The target is Peptidase T from Escherichia coli.

Target sequence: MVNALSLAARIHAEVPADESPEMTEGYEGFYHLASMKGTVERADMHYIIRDFDRKQFEARKRKMMEIAKKVAKGYILIATLNW

Starting minibinder sequence: SNYSNIMAFIEVRGNQAILFLTVPEGISRAEAERLLEEIVARARARIDEDSTAEEVAAIVREIAAEYGLSVVVFEDDDDTDDGDNEREVTIIIN

Structure prediction before any mutation:
Amino acid sequence: MVNALSLAARIHAEVPADESPEMTEGYEGFYHLASMKGTVERADMHYIIRDFDRKQFEARKRKMMEIAKKVAKGYILIATLNW
Amino acid sequence: SNYSNIMAFIEVRGNQAILFLTVPEGISRAEAERLLEEIVARARARIDEDSTAEEVAAIVREIAAEYGLSVVVFEDDDDTDDGDNEREVTIIIN
Repeated sequence: MVNALSLAARIHAEVPADESPEMTEGYEGFYHLASMKGTVERADMHYIIRDFDRKQFEARKRKMMEIAKKVAKGYILIATLNW
Repeated sequence: SNYSNIMAFIEVRGNQAILFLTVPEGISRAEAERLLEEIVARARARIDEDSTAEEVAAIVREIAAEYGLSVVVFEDDDDTDDGDNEREVTIIIN
């Protein structure tokens, strides 16, 4: 069984610490962990991602996905669902 | 066990959801592909042209949870502007 709290902590450890609200100002974008809770069985993380520039905002979303993939450690299967 | 778990990542953008399964090496690719196809088929049966991104994400998360998968949801919103300079990302690990 994977410890969900450990996995959540590992994900957050990969988020750029120098790009948090407390380390930025003005129109600088950031990643903000607003809440994290859980147990070994389940963890919920809630981030707020901000950026004034559209391209940089999309890059921040991709960064979060890349971090999650990195921490998950496995091979990847992809499917697309359109409606 | 700890490395046998499959983690599902869901990114929803407009009328498209992208599902990523991170599959430990102990599960064959054929088994993992069948699982992913089954999740998509079950989700498709509950989705129609009027479904919202939030509804689809919830449906896929529910189905993945029935299989005991961990789920990460990345909701994708429109542009940043002065009235809404923030976007929310929810990560759920089961």

Every structure and effect described here comes from a computed model of the interface, not from measurement.

## Round 1: positions 17 and 51

The binder receives Ala17→Ser/Ser51→Gln. Ala17, in the second strand, pairs its backbone with target Leu81, and the backbone of loop residue Ser51 hydrogen-bonds to target Trp83. The variant ranks lower, so the starting design remains the running best. The model cannot place the variant reliably, leaving no contacts to explain why.

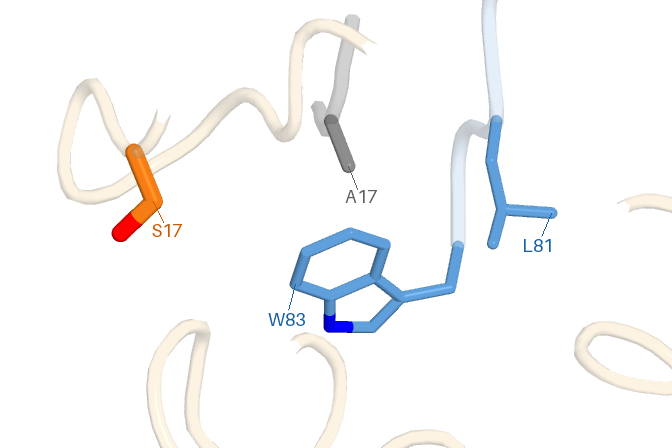
Ala17→Ser, overlaid on the earlier pose near target Leu81 and Trp83, with the old side chain gray, the new one orange and target residues blue. These views use one predicted model apiece and draw its polar contacts as dashes; some don't hold up in repeat predictions, and the text doesn't count them.

## Round 2: positions 15 and 60

In Asn15→Leu/Val60→Leu, the loop asparagine being replaced hydrogen-bonds to and rests against target Trp83, while the helical valine only grazes target Leu81. Predicted affinity falls, and the pair is dropped. The pose is again too uncertain to show a cause.

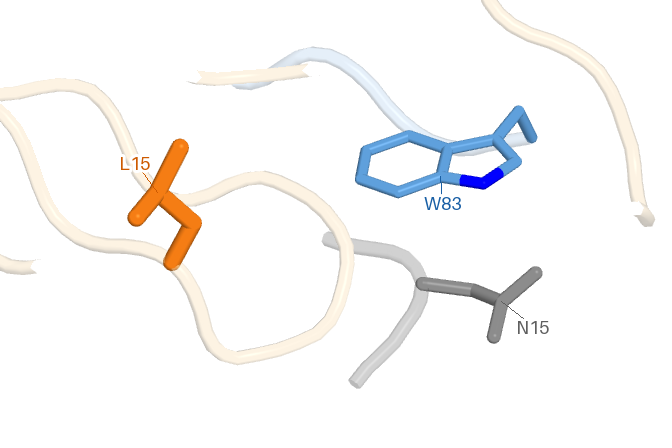
Asn15→Leu, overlaid on the earlier pose beside target Trp83.

## Round 3: positions 15, 76 and 86

Next comes Asn15→Lys/Asp76→Glu/Glu86→Asp. Asn15 sits against target Trp83, and Asp76, in the third strand, has no consistent partner. Glu86, in the fourth, touches target Ile48 and forms a salt bridge with target Arg50.

Predicted affinity rises, making this the running best. Lys15 retains the backbone pairing and packing with Trp83, and Asp86 keeps the salt bridge. Glu76, one carbon longer than aspartate, reaches target Lys61. That new charge pair may explain the gain, though no change is tested alone.

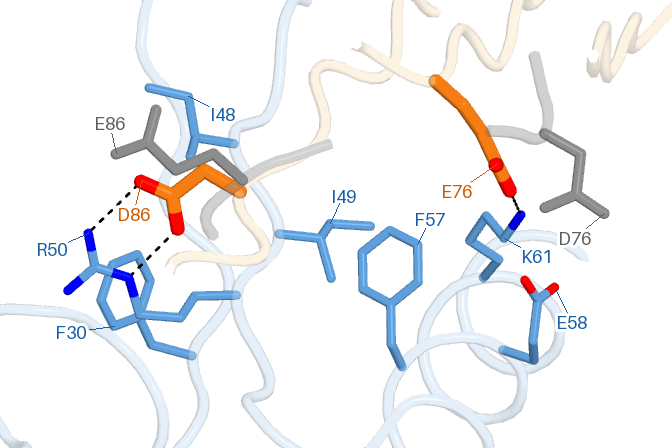
Glu86→Asp and Asp76→Glu, with target Ile48, Arg50 and Lys61.

## Round 4: positions 86 and 93

Asp86→Ser/Ile93→Leu alters both ends of the fourth strand. Asp86 pairs with target Arg50, and Ile93 nestles among target Ala4, Leu7, Ala8 and Ala43. The predicted effect is negative, and neither change is kept. Ser86 offers Arg50 only a neutral hydrogen bond, while Leu93 trades Ala4 for target Ile11. Either the weaker electrostatics or the altered fit could be responsible.

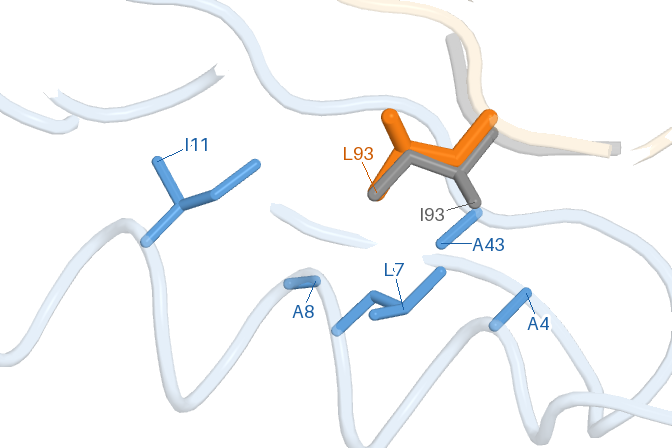
Ile93→Leu among target Ala4, Leu7, Ala8, Ile11 and Ala43.

## Round 5: position 87

Arg87→Val replaces a fourth-strand residue that pairs its backbone with target Ile49, lies on target Phe57 and sits close to target Arg54, another positive charge.

Predicted affinity rises sharply, and the variant becomes the running best. Val87 keeps the pairing and packs against target Ile49, Phe57 and Lys61. Nearby, binder Asn85 gains hydrogen bonds to target Asp51 and Arg54. Valine probably helps by removing repulsion and fitting a branched, strand-favoring side chain into a largely nonpolar patch.

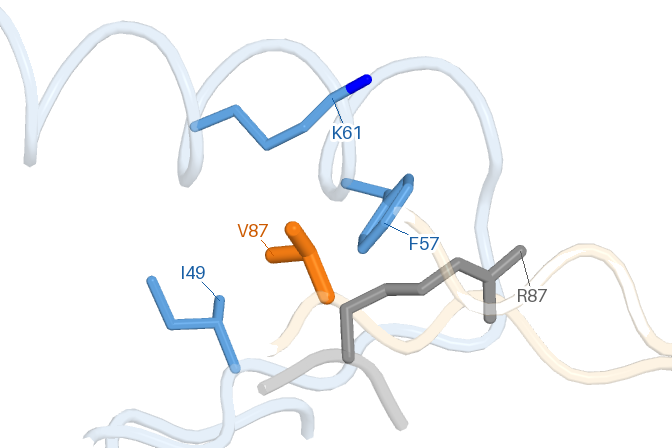
Arg87→Val with target Ile49, Phe57 and Lys61.

## Round 6: position 93

Ile93→Gly removes the side chain that meets target Ala4, Leu7 and Ala8, at a position whose backbone pairs with target Ala43. This design ranks far lower and is discarded. The pose shifts, Gly93 pairs with target Glu41 instead, and binder Asn85 loses its backbone bond to target Asp51. Isoleucine's bulk seems to hold the strand in register.

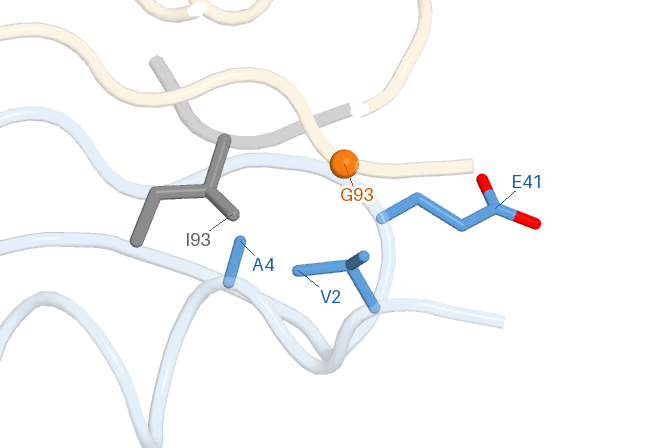
Ile93→Gly near target Val2, Ala4 and Glu41, with the old binder overlaid on the new pose.

## Round 7: position 85

With Asn85→Val, the fourth strand gives up a residue that hydrogen-bonds to target Asp51 and Arg54 and touches target Phe57. Predicted affinity is essentially unchanged, so Asn85 stays. Valine preserves the backbone pairing with Asp51 and leans on Arg54 and Phe57, perhaps making up in packing what it loses in hydrogen bonds.

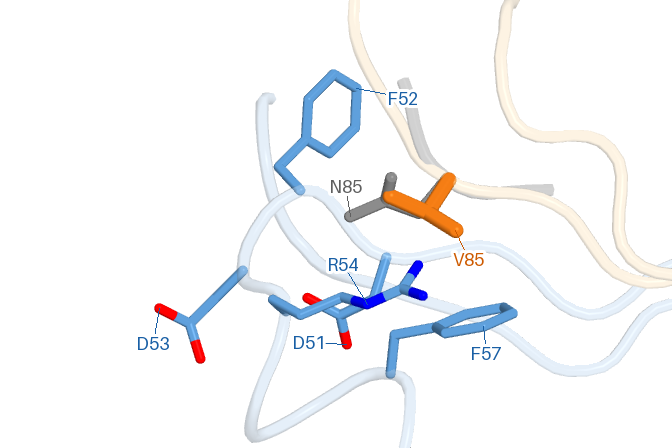
Asn85→Val with target Asp51, Arg54 and Phe57.

## Round 8: positions 18 and 91

The changes are Ile18→Met/Ile91→Leu. Ile18 only skims target residues 78 to 80, whereas Ile91, in the fourth strand, packs against target Ile11, Met45 and Tyr47. The predicted effect is strongly negative, and both are dropped. Met18 remains peripheral, while Leu91 keeps its backbone bond to Met45 but loses the packing. Leucine branches farther from the backbone and may fit poorly, although Met18 could contribute.

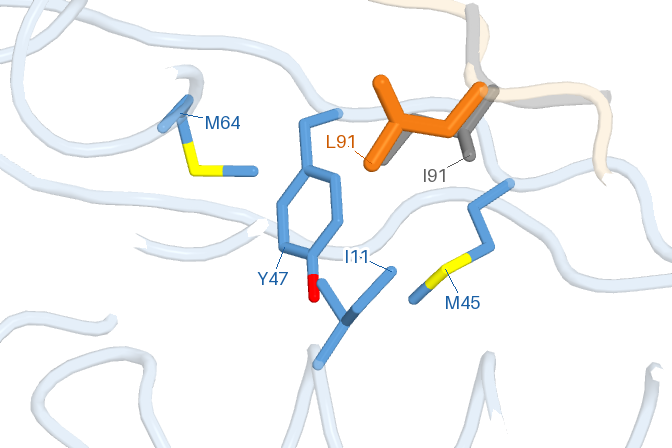
Ile91→Leu with target Ile11, Met45 and Tyr47.

## Round 9: position 56

Val56→Leu enlarges a second-helix residue that rests against target Trp83. Predicted affinity falls steeply, and valine is retained. Leu56 has no consistent target contact, and binder Ile47 loses touch with target Leu81. The longer side chain may disturb how the binder cradles this end of the target.

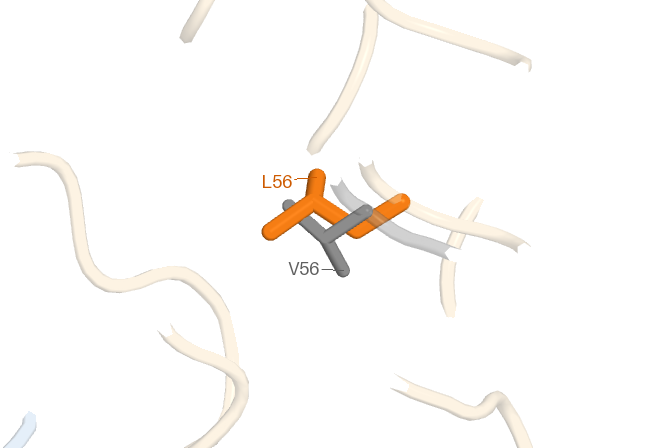
Val56→Leu, with the old binder overlaid on the new pose and no target residue near enough to draw.

## Round 10: positions 17 and 91

Ala17→Leu/Ile91→Pro involves two residues that pair backbones with the target: Ala17 with Leu81, and Ile91 with Met45. The variant ranks lower and is set aside. Leu17 keeps its pairing, but Pro91 loses both pairing and packing. Proline has no backbone NH to donate, making it the likelier cause.

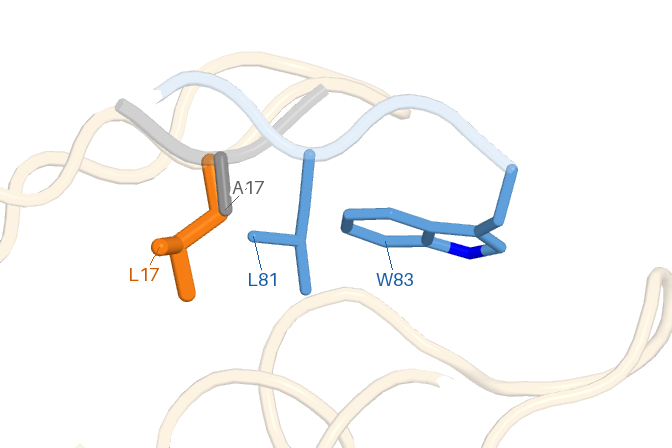
Ala17→Leu near target Leu81 and Trp83, with the old binder overlaid on the new pose.

## Round 11: positions 22 and 89

In Thr22→Val/Val89→Ile, the second-strand threonine only brushes target Ala72, Tyr75 and Ile76. The fourth-strand valine pairs with target Tyr47 and touches target Ile49.

The predicted effect is positive, and both changes enter the running best. Val22 settles against target Ala68, Lys69 and Ile76, while Ile89 keeps valine's contacts. Exchanging a hydroxyl for a methyl plausibly suits this nonpolar surface, but the extra bulk at 89 may also help.

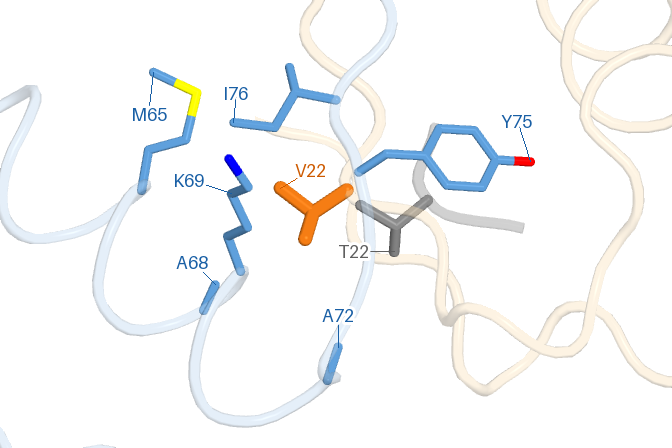
Thr22→Val with target Ala68, Lys69 and Ile76.

## Round 12: positions 32 and 86

Ala32→Leu/Asp86→Asn replaces a first-helix residue lying against target Tyr75 and the acid paired with target Arg50. The design ranks much lower, so the running best stands. Leu32 loses Tyr75 and only grazes target Leu77, while Asn86 touches Arg50 without a salt bridge. As in round 4, a loss accompanies a neutral residue at 86, but crowding by leucine is also possible.

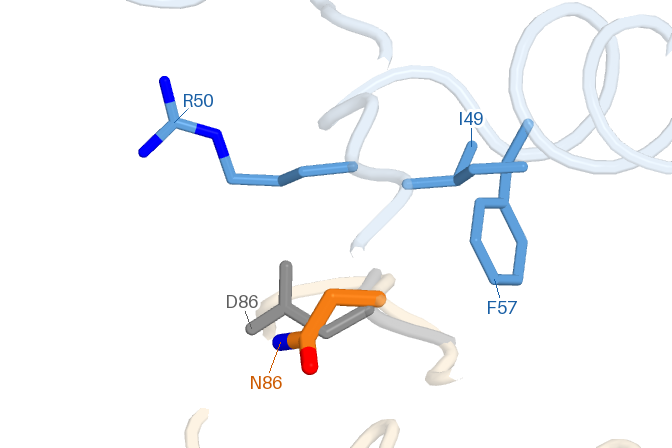
Asp86→Asn with target Ile49, Arg50 and Phe57.

## Round 13: positions 20 and 89

The next pair is Phe20→Tyr/Ile89→Arg. Phe20, in the second strand, lies on target Met65, Ile76 and Ile78, and Ile89 on target Ile49. Predicted affinity drops heavily, and neither is adopted. Tyr20 keeps the same neighbors, while Arg89 brings a positive charge close to target Lys61. Repulsion is a likely cost, though tyrosine's hydroxyl may also sit badly among nonpolar groups.

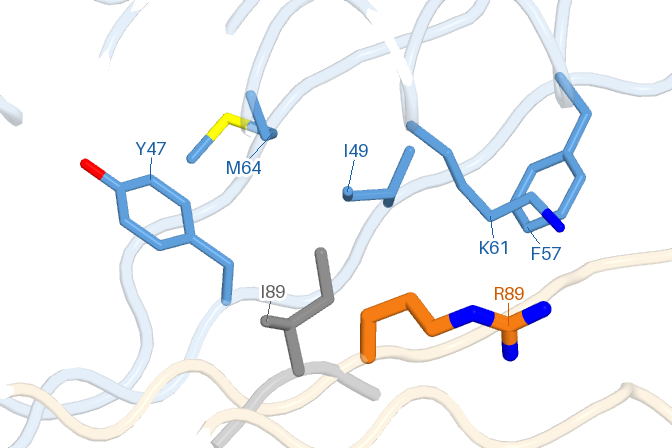
Ile89→Arg with target Ile49, Phe57 and Lys61.

## Round 14: positions 16 and 91

Gln16→Ile/Ile91→Val removes a second-strand glutamine that touches target Thr80 and hydrogen-bonds to target Asn82, and shortens the residue against target Met45 and Tyr47. The predicted effect is large and negative, leaving the running best in place. No dependable pose emerges, so contacts cannot account for the result.

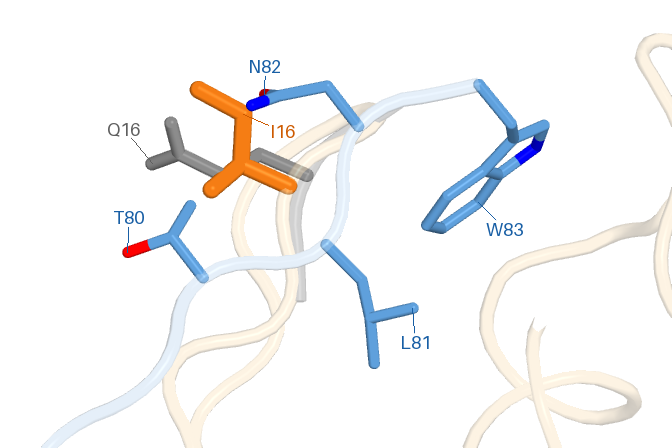
Gln16→Ile, overlaid on the earlier pose near target Thr80 and Asn82.

## Round 15: positions 20 and 84

Phe20→Met/Asp84→Glu changes the ring on target Met65, Ile76 and Ile78, along with a loop acid that touches target Phe52 and pairs with target Arg50.

This variant ranks higher and takes over as the running best. Met20 keeps Ile76 and Ile78 and exchanges Met65 for target Lys69, while Glu84 preserves aspartate's contacts. Binder Met7 also gains target Val71 and Ala72. Flexible methionine may let the surfaces settle together, though its effect cannot be separated from that of Glu84.

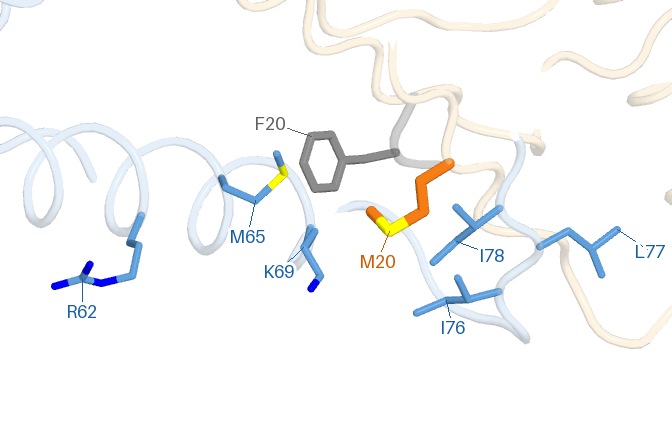
Phe20→Met with target Met65, Lys69, Ile76 and Ile78.

## Round 16: positions 65 and 88

In Ala65→Arg/Glu88→Pro, the helical alanine has no consistent target contact, and the fourth-strand glutamate lightly touches target His46, Tyr47 and Ile48. Predicted affinity falls a long way, and the pair is rejected. Neither new residue engages the target appreciably, so their contacts explain little. Proline may distort the strand between binder Val87 and Ile89.

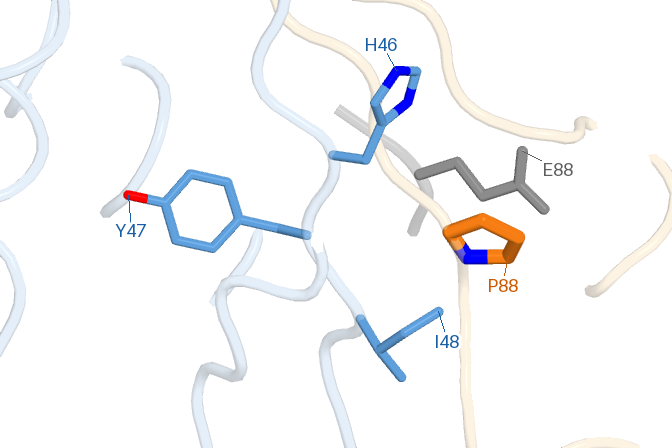
Glu88→Pro with target His46, Tyr47 and Ile48.

## What the predictions favor

The best design comes from round 15 and ranks far above the start. It carries Asn15→Lys/Phe20→Met/Thr22→Val/Asp76→Glu/Asp84→Glu/Glu86→Asp/Arg87→Val/Val89→Ile.

Final sequence: SNYSNIMAFIEVRGKQAILMLVVPEGISRAEAERLLEEIVARARARIDEDSTAEEVAAIVREIAAEYGLSVVVFEEDDDTDDGENDVEITIIIN

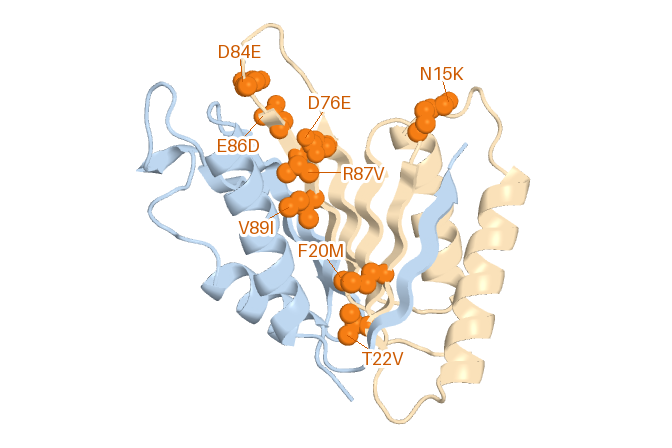
The final complex, with the target pale blue, the binder pale orange and side chains that differ from the start as orange spheres.

The predictions favor a binder that pairs backbones with two target stretches: its second strand with target residues 75 to 81, and its fourth with target residues 43 to 51. The fourth strand does best with branched nonpolar side chains at 87, 89, 91 and 93. Single changes support Val87 and Ile93 directly, whereas the evidence for Ile89 and Ile91 comes from paired changes.

Elsewhere on the binder, the predictions favor nonpolar Met20 and Val22, and compact Val56 against target Trp83. Acids at 84 and 86 complement target Arg50, and Glu76 complements target Arg54 and Lys61, although none is tested in isolation. Position 85 accepts asparagine or valine.

The results argue against positive charge near target Arg54 or Lys61, neutral residues at binder position 86, and proline or glycine in the fourth strand. Even leucine can be costly in place of valine or isoleucine, so the shape of a nonpolar side chain appears to matter as well as its chemistry.